# Reshaping a nanobody's interface with a Methylobacterium DUF6883 protein

The starting design is a nanobody that sets its three CDR loops against a helix, several strands and the C-terminal tail of a DUF6883 domain-containing protein from Methylobacterium. All structures here are modeled, so read every binding effect as a prediction, not a measurement.

Target sequence: MNPAKIVGYLLNLHHALGGPKAQFFLAFGFSVSDPETLGRAILDHAVPDHFAGRVVGKAGDIRLVYAGPIRTPDGRNPRIRTVWLAEAHNTARFITAYPDR

Starting design: QVQLVESGGGLVQAGDSLTLSCAASGRTSSIYTMGWFRQHPGKEREFVASIDLSEGFTYYADSVKGRFTISRDDVKNMVYLQMNSLKPEDTAVYYCAAAGPGADIDDADDYNYWGQGTQVTVSS

Predicted structure:
Amino acid sequence: MNPAKIVGYLLNLHHALGGPKAQFFLAFGFSVSDPETLGRAILDHAVPDHFAGRVVGKAGDIRLVYAGPIRTPDGRNPRIRTVWLAEAHNTARFITAYPDR
Amino acid sequence: QVQLVESGGGLVQAGDSLTLSCAASGRTSSIYTMGWFRQHPGKEREFVASIDLSEGFTYYADSVKGRFTISRDDVKNMVYLQMNSLKPEDTAVYYCAAAGPGADIDDADDYNYWGQGTQVTVSS
Repeated sequence: MNPAKIVGYLLNLHHALGGPKAQFFLAFGFSVSDPETLGRAILDHAVPDHFAGRVVGKAGDIRLVYAGPIRTPDGRNPRIRTVWLAEAHNTARFITAYPDR
Repeated sequence: QVQLVESGGGLVQAGDSLTLSCAASGRTSSIYTMGWFRQHPGKEREFVASIDLSEGFTYYADSVKGRFTISRDDVKNMVYLQMNSLKPEDTAVYYCAAAGPGADIDDADDYNYWGQGTQVTVSS
């Protein structure tokens, strides 16, 4: 999928704040009591200037990788990667985030 | 092209500690995350812990948080799982796994490389 053709970025905050992924975000000052701040930060990270390429998942699915700083409440603004599943209808669904290498 | 070999499993009693080790070899520059999954009899593999290979952030399943610690030794290409306060419910085959970029850290289906598994049995 060409990222310029994406018409929507889908983010399930329960998924992003569920289990192990929450531990990553909480370490940078995000709070479970203010999930909209996390959601905005993740969505704002997936911009064309951060696009870093595509990877193919184990099942043959296409994943879009964005790399760059994310704005965090504690101000550290670390460089991270966000990963998005390319889906039908030119949409991308948030999968995960981790430190940029 | 990446090989993972676990060691350290065994039979212990409830309350004991055990350390699992995972040696990685091959083209390890292609992996971004290493972790541990476990499989209880008759069930699917479940996430236990993972560590990212750049900054060293650690991630834990709720059922093991506070009792298990994942760590790494970059010089030796080793990842360890220190398991404290073991319970009979921790009885499982433990698998070391590794993933390249883009993997969801707690989704076994996203991990490309797997060890053979090592049995941990915790008797009451």

Numbering is sequential along each chain, and residues belong to the binder unless marked as the target's.

CDR1 lies against target Tyr98 and Arg101, while CDR2 covers target Pro20, Phe24 and Pro99. CDR3 supplies negative charge: Asp104 and Asp106 pair with target Lys21, and Asp110 with target Arg63. Each design below modifies the running best, initially this one.

## Design 1: T58V/Y59F/D104N

Thr58 grazes target Gln23, Tyr59 rests on target Pro20 and Phe24, and Asp104 pairs with target Lys21. With T58V/Y59F/D104N in place, predicted engagement is worse than for the running best.

No reliable pose emerges. Losing a charge or either hydroxyl could be responsible.

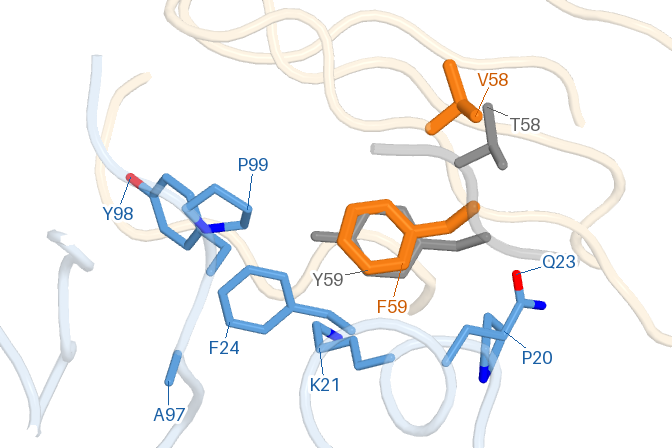
Y59F and T58V near target Pro20, Gln23 and Phe24, with old side chains gray, new ones orange and target residues blue. These views use one predicted model apiece and draw its polar contacts as dashes; the description keeps to bonds found in a majority of the models.

## Design 2: I31T/S54G/T58G

Ile31's backbone and Ser54 contact target Arg101, and Thr58 grazes target Gln23. I31T/S54G/T58G seems to enhance predicted affinity and becomes the running best.

Thr31 keeps the backbone hydrogen bond, and both glycines make little contact. Tyr32 gains a hydrogen bond to target Arg81. Pro101 and Ile105 reach target Tyr98, while Gly102 loses its bond there. The smaller residues may let the loops resettle.

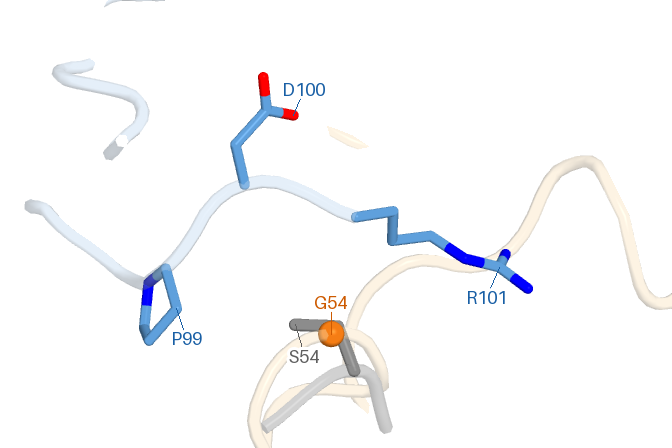
S54G beside target Pro99, Asp100 and Arg101.

## Design 3: L53R/G100D/P101D

Leu53 brushes target Arg101. Gly100 skims target Tyr98, to which Pro101's backbone hydrogen-bonds. Following L53R/G100D/P101D, the modeled complex shows impaired binding.

Asp101 forms a salt bridge with target Arg81 and bonds to target Tyr98, but Asp100 finds no steady partner. CDR1 loses hydrogen bonds to target Arg81 and Arg101, which may outweigh the gain.

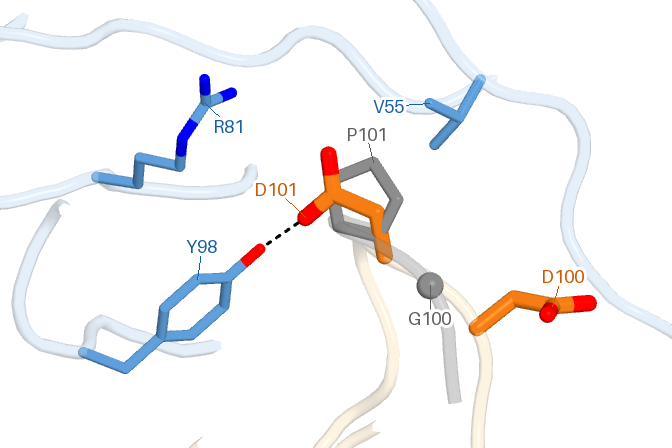
P101D and G100D near target Val55, Arg81 and Tyr98.

## Design 4: G102L/I105A/D110A

Gly102's backbone and Asp110's carboxylate hold target Arg63, while Ile105 lies against target Pro20 and Tyr98. With G102L/I105A/D110A in place, the target is predicted to be engaged far worse than by the running best.

The pose is uncertain. Crowding by leucine, reduced packing and the missing salt bridge are all plausible causes.

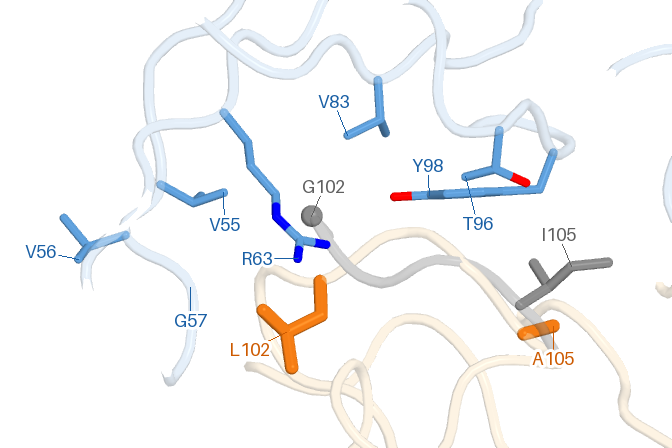
G102L and I105A, overlaid on the earlier pose, near target Arg63 and Tyr98.

## Design 5: G54F/E55A/P101M

Gly54 skims the target's tail, Glu55 rests on target Pro99, and Pro101's backbone bonds to target Tyr98. G54F/E55A/P101M seems to diminish computed affinity.

Met101 settles against target Val65 and Arg81, and Ala55 keeps its contact, but Phe54 adds little. CDR1 lets go of target Arg101, possibly the greater cost.

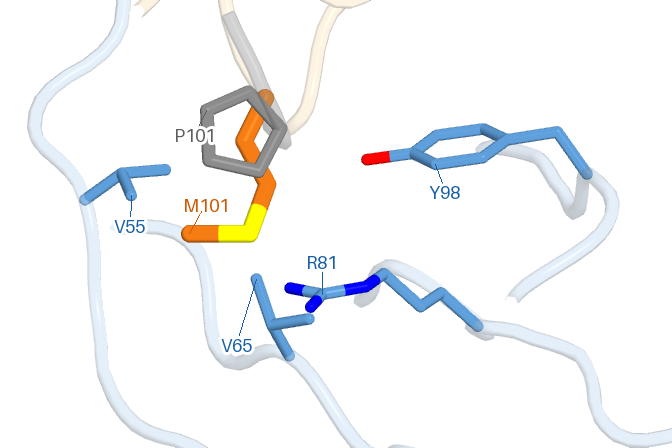
P101M among target Val55, Val65, Arg81 and Tyr98.

## Design 6: Y32H/L53W/F57I

Tyr32 contacts target Arg81, Tyr98 and Arg101, and Leu53 grazes the last of these. Phe57 covers target Gln23, Phe24 and Ala27. Following Y32H/L53W/F57I, the complex shows greatly impaired predicted binding.

Without a dependable pose, tryptophan's bulk and the loss of Phe57's ring are only candidate explanations.

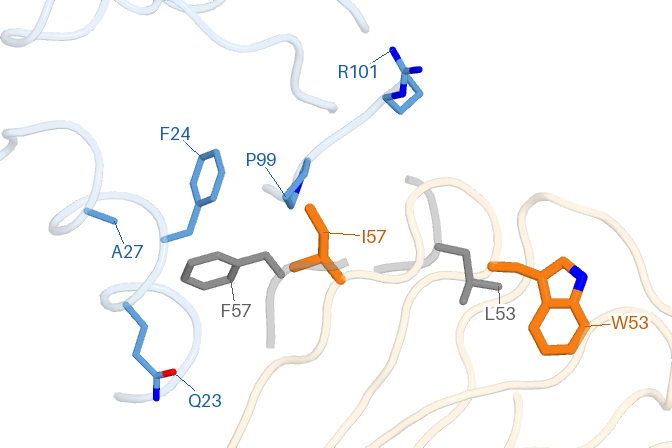
F57I and L53W near target Phe24, Ala27 and Arg101.

## Design 7: Y32K/L53Y/Y111V

Tyr32 hydrogen-bonds to target Arg81, Leu53 brushes target Arg101, and Tyr111's backbone bonds to target Lys58. With Y32K/L53Y/Y111V in place, expected engagement falls far below that of the running best.

The binder cannot be placed reliably. Lys32 may be repelled by the target's nearby arginines.

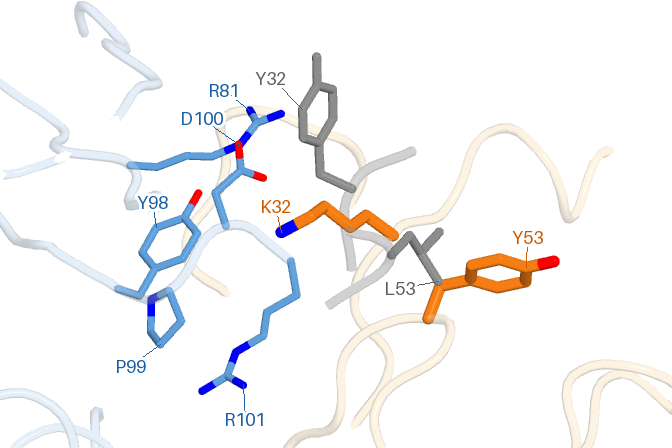
Y32K and L53Y near target Arg81, Tyr98 and Arg101.

## Design 8: T31G/Y32F/L53R

Thr31, Tyr32 and Leu53 all border target Arg101, and Tyr32 also bonds to target Arg81. T31G/Y32F/L53R seems to diminish predicted affinity sharply.

No trustworthy contacts can be read. Phenylalanine lacks tyrosine's hydroxyl, and Arg53 could bring like charges together.

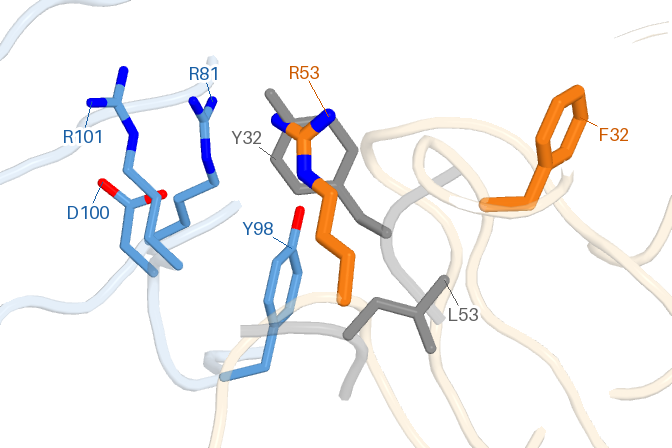
Y32F and L53R beside target Arg81, Tyr98 and Arg101.

## Design 9: Y59F/G102L/D106G

Tyr59 covers target Pro20 and Phe24, Gly102 bonds to target Arg63, and Asp106 pairs with target Lys21. Following Y59F/G102L/D106G, computed binding is severely impaired.

The pose is unresolved. Y59F and G102L both recur from weaker designs, but the missing carboxylate could matter as much.

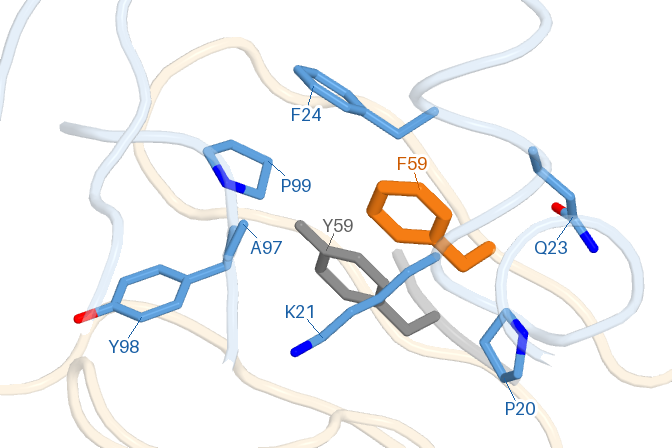
Y59F near target Pro20, Phe24 and Ala97.

## Design 10: Y32F/L53Y/G102I

Tyr32 bonds to target Arg81, Leu53 skims target Arg101, and Gly102 bonds to target Arg63. With Y32F/L53Y/G102I in place, modeled engagement is far worse than for the running best.

No convincing arrangement appears. One possibility is that branched isoleucine cannot fit where glycine approaches the target's strands.

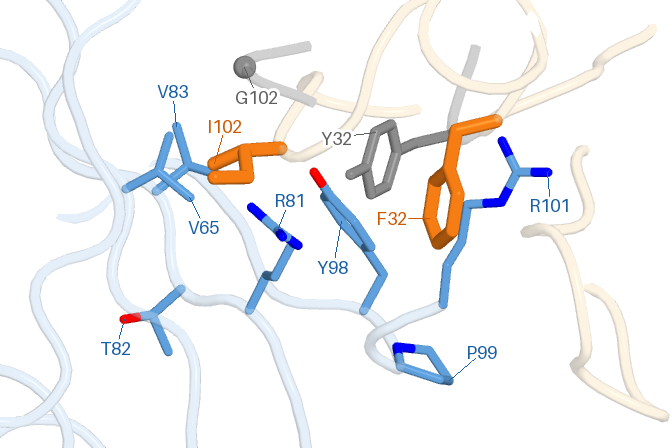
Y32F and G102I, overlaid on the earlier pose, near target Arg81, Val83 and Tyr98.

## Design 11: G54R/E55D/Y59K

Gly54 grazes target Asp100 and Arg101, Glu55 meets target Pro99, and Tyr59 covers target Pro20 and Phe24. G54R/E55D/Y59K seems to reduce expected affinity greatly.

The geometry is uncertain, though charged lysine probably suits that nonpolar patch less well than an aromatic ring.

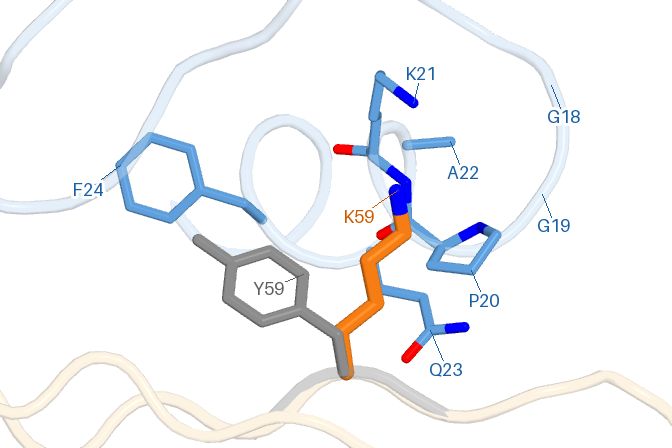
Y59K, overlaid on the earlier pose, near target Pro20, Lys21 and Phe24.

## Design 12: S29G/Y32H/P101E

Ser29's backbone bonds to target Arg101, and Pro101's to target Tyr98. Tyr32 touches both partners and target Arg81. Following S29G/Y32H/P101E, the modeled complex shows improved binding, making this the running best.

Gly29 and His32 make no steady contact, so Tyr32 is dispensable here. Glu101 forms a salt bridge with target Arg81 and, like Gly102, hydrogen-bonds to target Tyr98. These bonds may drive the gain. Asp101 makes similar ones in the weaker design 3, however, so side-chain length or the accompanying replacements probably matter too.

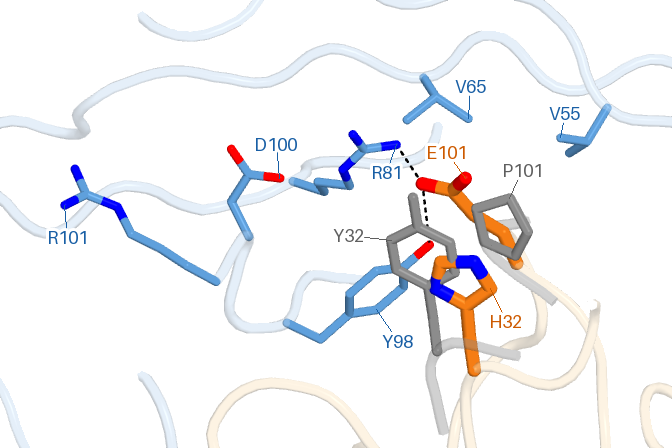
P101E and Y32H near target Arg81, Tyr98 and Arg101.

## Design 13: A103E/D106L/N112E

Ala103 brushes target Arg63, Thr96 and Tyr98, Asp106 pairs with target Lys21, and Asn112 grazes target Lys58. With A103E/D106L/N112E in place, predicted engagement is far poorer than for the running best.

No pose is dependable. Acids added elsewhere apparently cannot substitute for a well-placed salt bridge, or may themselves fit badly.

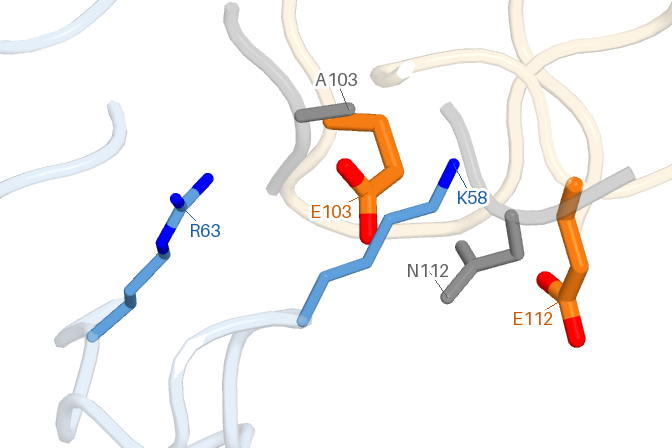
A103E and N112E near target Lys58 and Arg63.

## Design 14: F57K/Y59V/I105E

Phe57 and Tyr59 cover the helix around target Phe24, Tyr59 also bonds to target Ala97's backbone, and Ile105 leans on target Lys21. F57K/Y59V/I105E seems to diminish computed affinity steeply.

The binder finds no clear placement. Trading large hydrophobic side chains for charged or smaller ones probably undermines the packing.

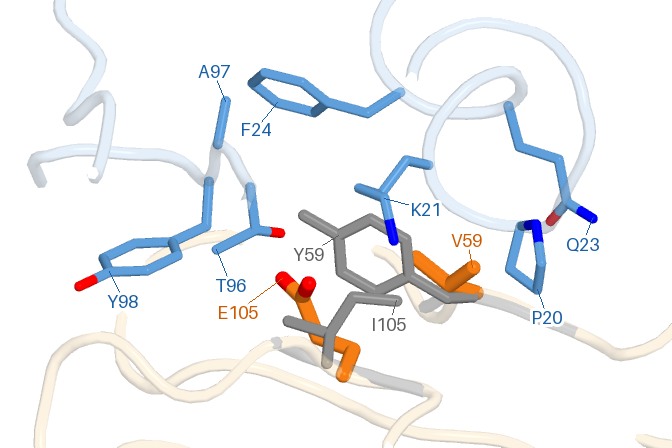
Y59V and I105E, overlaid on the earlier pose, near target Pro20, Lys21 and Phe24.

## Design 15: E55Q/E101M/Y111D

Glu55 contacts target Pro99 and Arg101, Glu101 holds target Arg81 and Tyr98, and Tyr111's backbone bonds to target Lys58. Following E55Q/E101M/Y111D, the complex shows much weaker predicted binding.

Met101 rests on target Val55 and Val65 but cannot form the salt bridge, a likely cost. Gln55 loses the backbone bond to target Arg101. Asp111 pairs with target Arg63, yet may be repelled by nearby target Asp61.

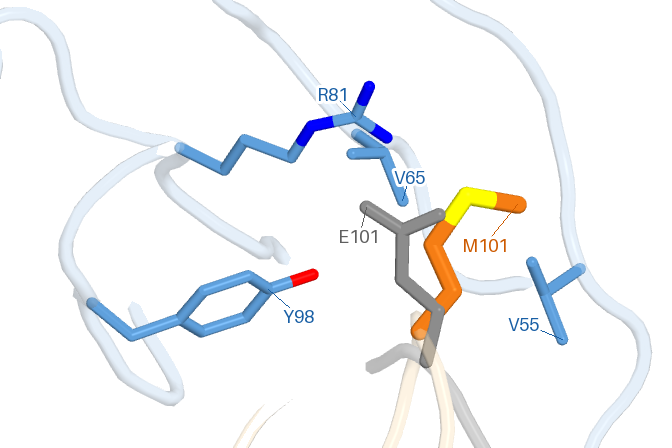
E101M among target Val55, Val65, Arg81 and Tyr98.

## Design 16: D52Y/I105W/Y111L

Asp52 touches target Pro99, Ile105 leans on target Lys21, and Tyr111's backbone bonds to target Lys58. With D52Y/I105W/Y111L in place, the target is predicted to be engaged better than by the running best, and these replacements carry forward.

The pose shifts. Tyr52 spans target Pro20, Phe24, Tyr98 and Pro99 and hydrogen-bonds to target Lys21's backbone. Trp105 meets target Pro20, and Leu111 keeps the backbone bond. The new aromatic packing plausibly outweighs Phe57's lost contacts with the helix.

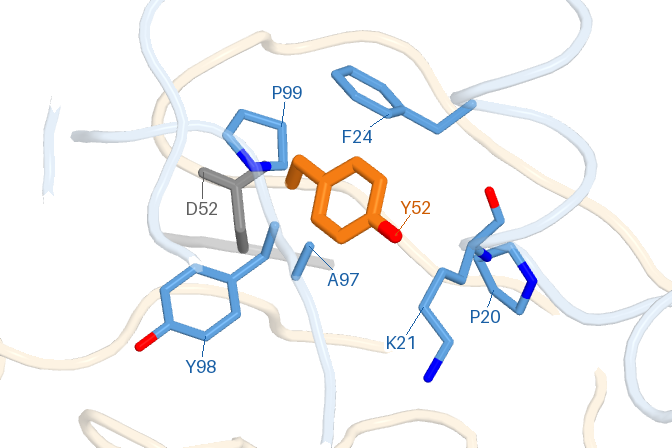
D52Y among target Pro20, Lys21, Phe24, Tyr98 and Pro99.

## Design 17: G54R/G58T/L111Q

Gly54 skims the target's tail, Gly58 has no steady partner, and Leu111's backbone bonds to target Lys58. G54R/G58T/L111Q seems to diminish modeled affinity.

Contacts at 58 and 111 are unchanged. Arg54 pairs with target Asp100 but approaches target Arg81, while Thr28, Thr31 and Leu53 release target Arg101. Repulsion and lost contacts may exceed the new bridge's value.

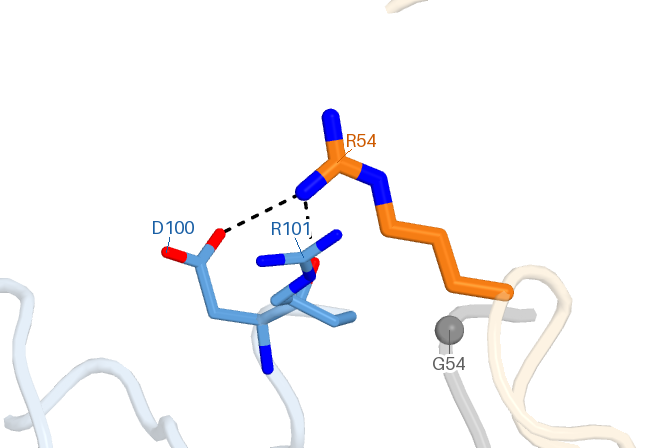
G54R beside target Asp100 and Arg101.

## Design 18: Y52F/L53V/G102R

Tyr52 bonds to target Lys21's backbone, Leu53 rests on target Arg101, and Gly102 bonds to target Arg63 and Tyr98. Following Y52F/L53V/G102R, the modeled complex shows greatly impaired binding.

In a shifted pose, these hydrogen bonds disappear and Val53 scarcely reaches its partner. Phe52 retains much of the packing, but Arg102 sits close to target Arg63. Repulsion and the missing hydroxyl may both contribute.

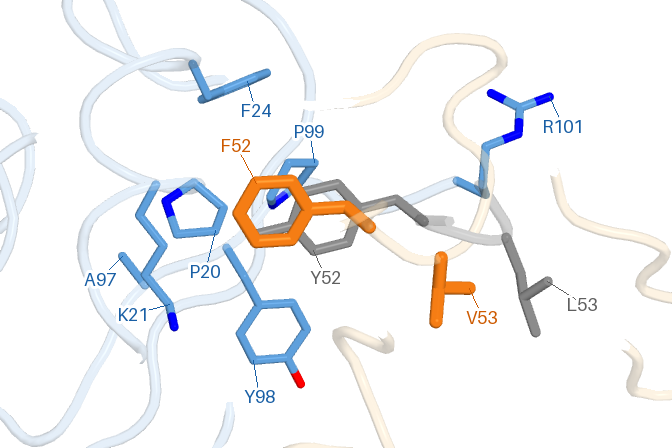
Y52F and L53V near target Lys21, Phe24, Pro99 and Arg101.

## The final design

Design 16 is the overall best, combining I31T/S54G/T58G, S29G/Y32H/P101E and D52Y/I105W/Y111L. Its interface is confidently modeled, and its predicted binding is far better than the starting design's.

Final sequence: QVQLVESGGGLVQAGDSLTLSCAASGRTGSTHTMGWFRQHPGKEREFVASIYLGEGFGYYADSVKGRFTISRDDVKNMVYLQMNSLKPEDTAVYYCAAAGEGADWDDADDLNYWGQGTQVTVSS

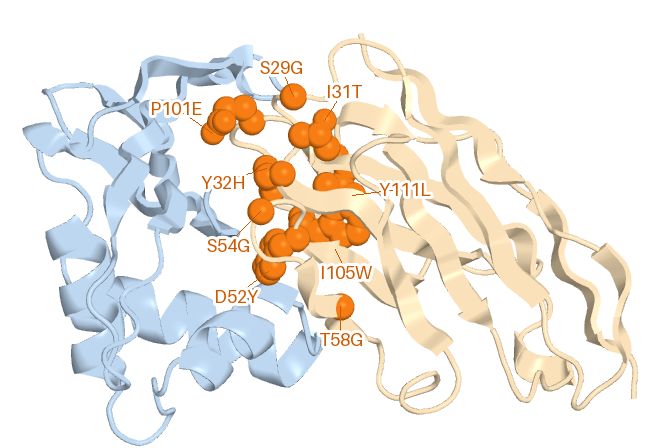
The final complex, with the target pale blue, the binder pale orange and side chains that differ from the start as orange spheres.

## What this target wants from a binder

Because replacements always come in groups, preferences at single positions are inferences. The predictions favor aromatic cover over the patch formed by target Pro20, Phe24 and Pro99, shared among Tyr52, Tyr59 and Trp105. Every design that replaces Tyr59, even with phenylalanine, fares worse.

They also favor acids placed against specific positive charges: Glu101 at target Arg81, Asp104 and Asp106 at target Lys21, and Asp110 at target Arg63. Glycine appears best at 102, where the backbone bonds to target Arg63 and Tyr98. At the edges, backbone bonds hold target Lys58 and Arg101, with Leu53 and Gly54 preferred beside the target's tail.

The predictions disfavor bulk at 54 or 102, loss of the anchoring acids, charges in place of the aromatic cover, and positive side chains beside the target's arginines.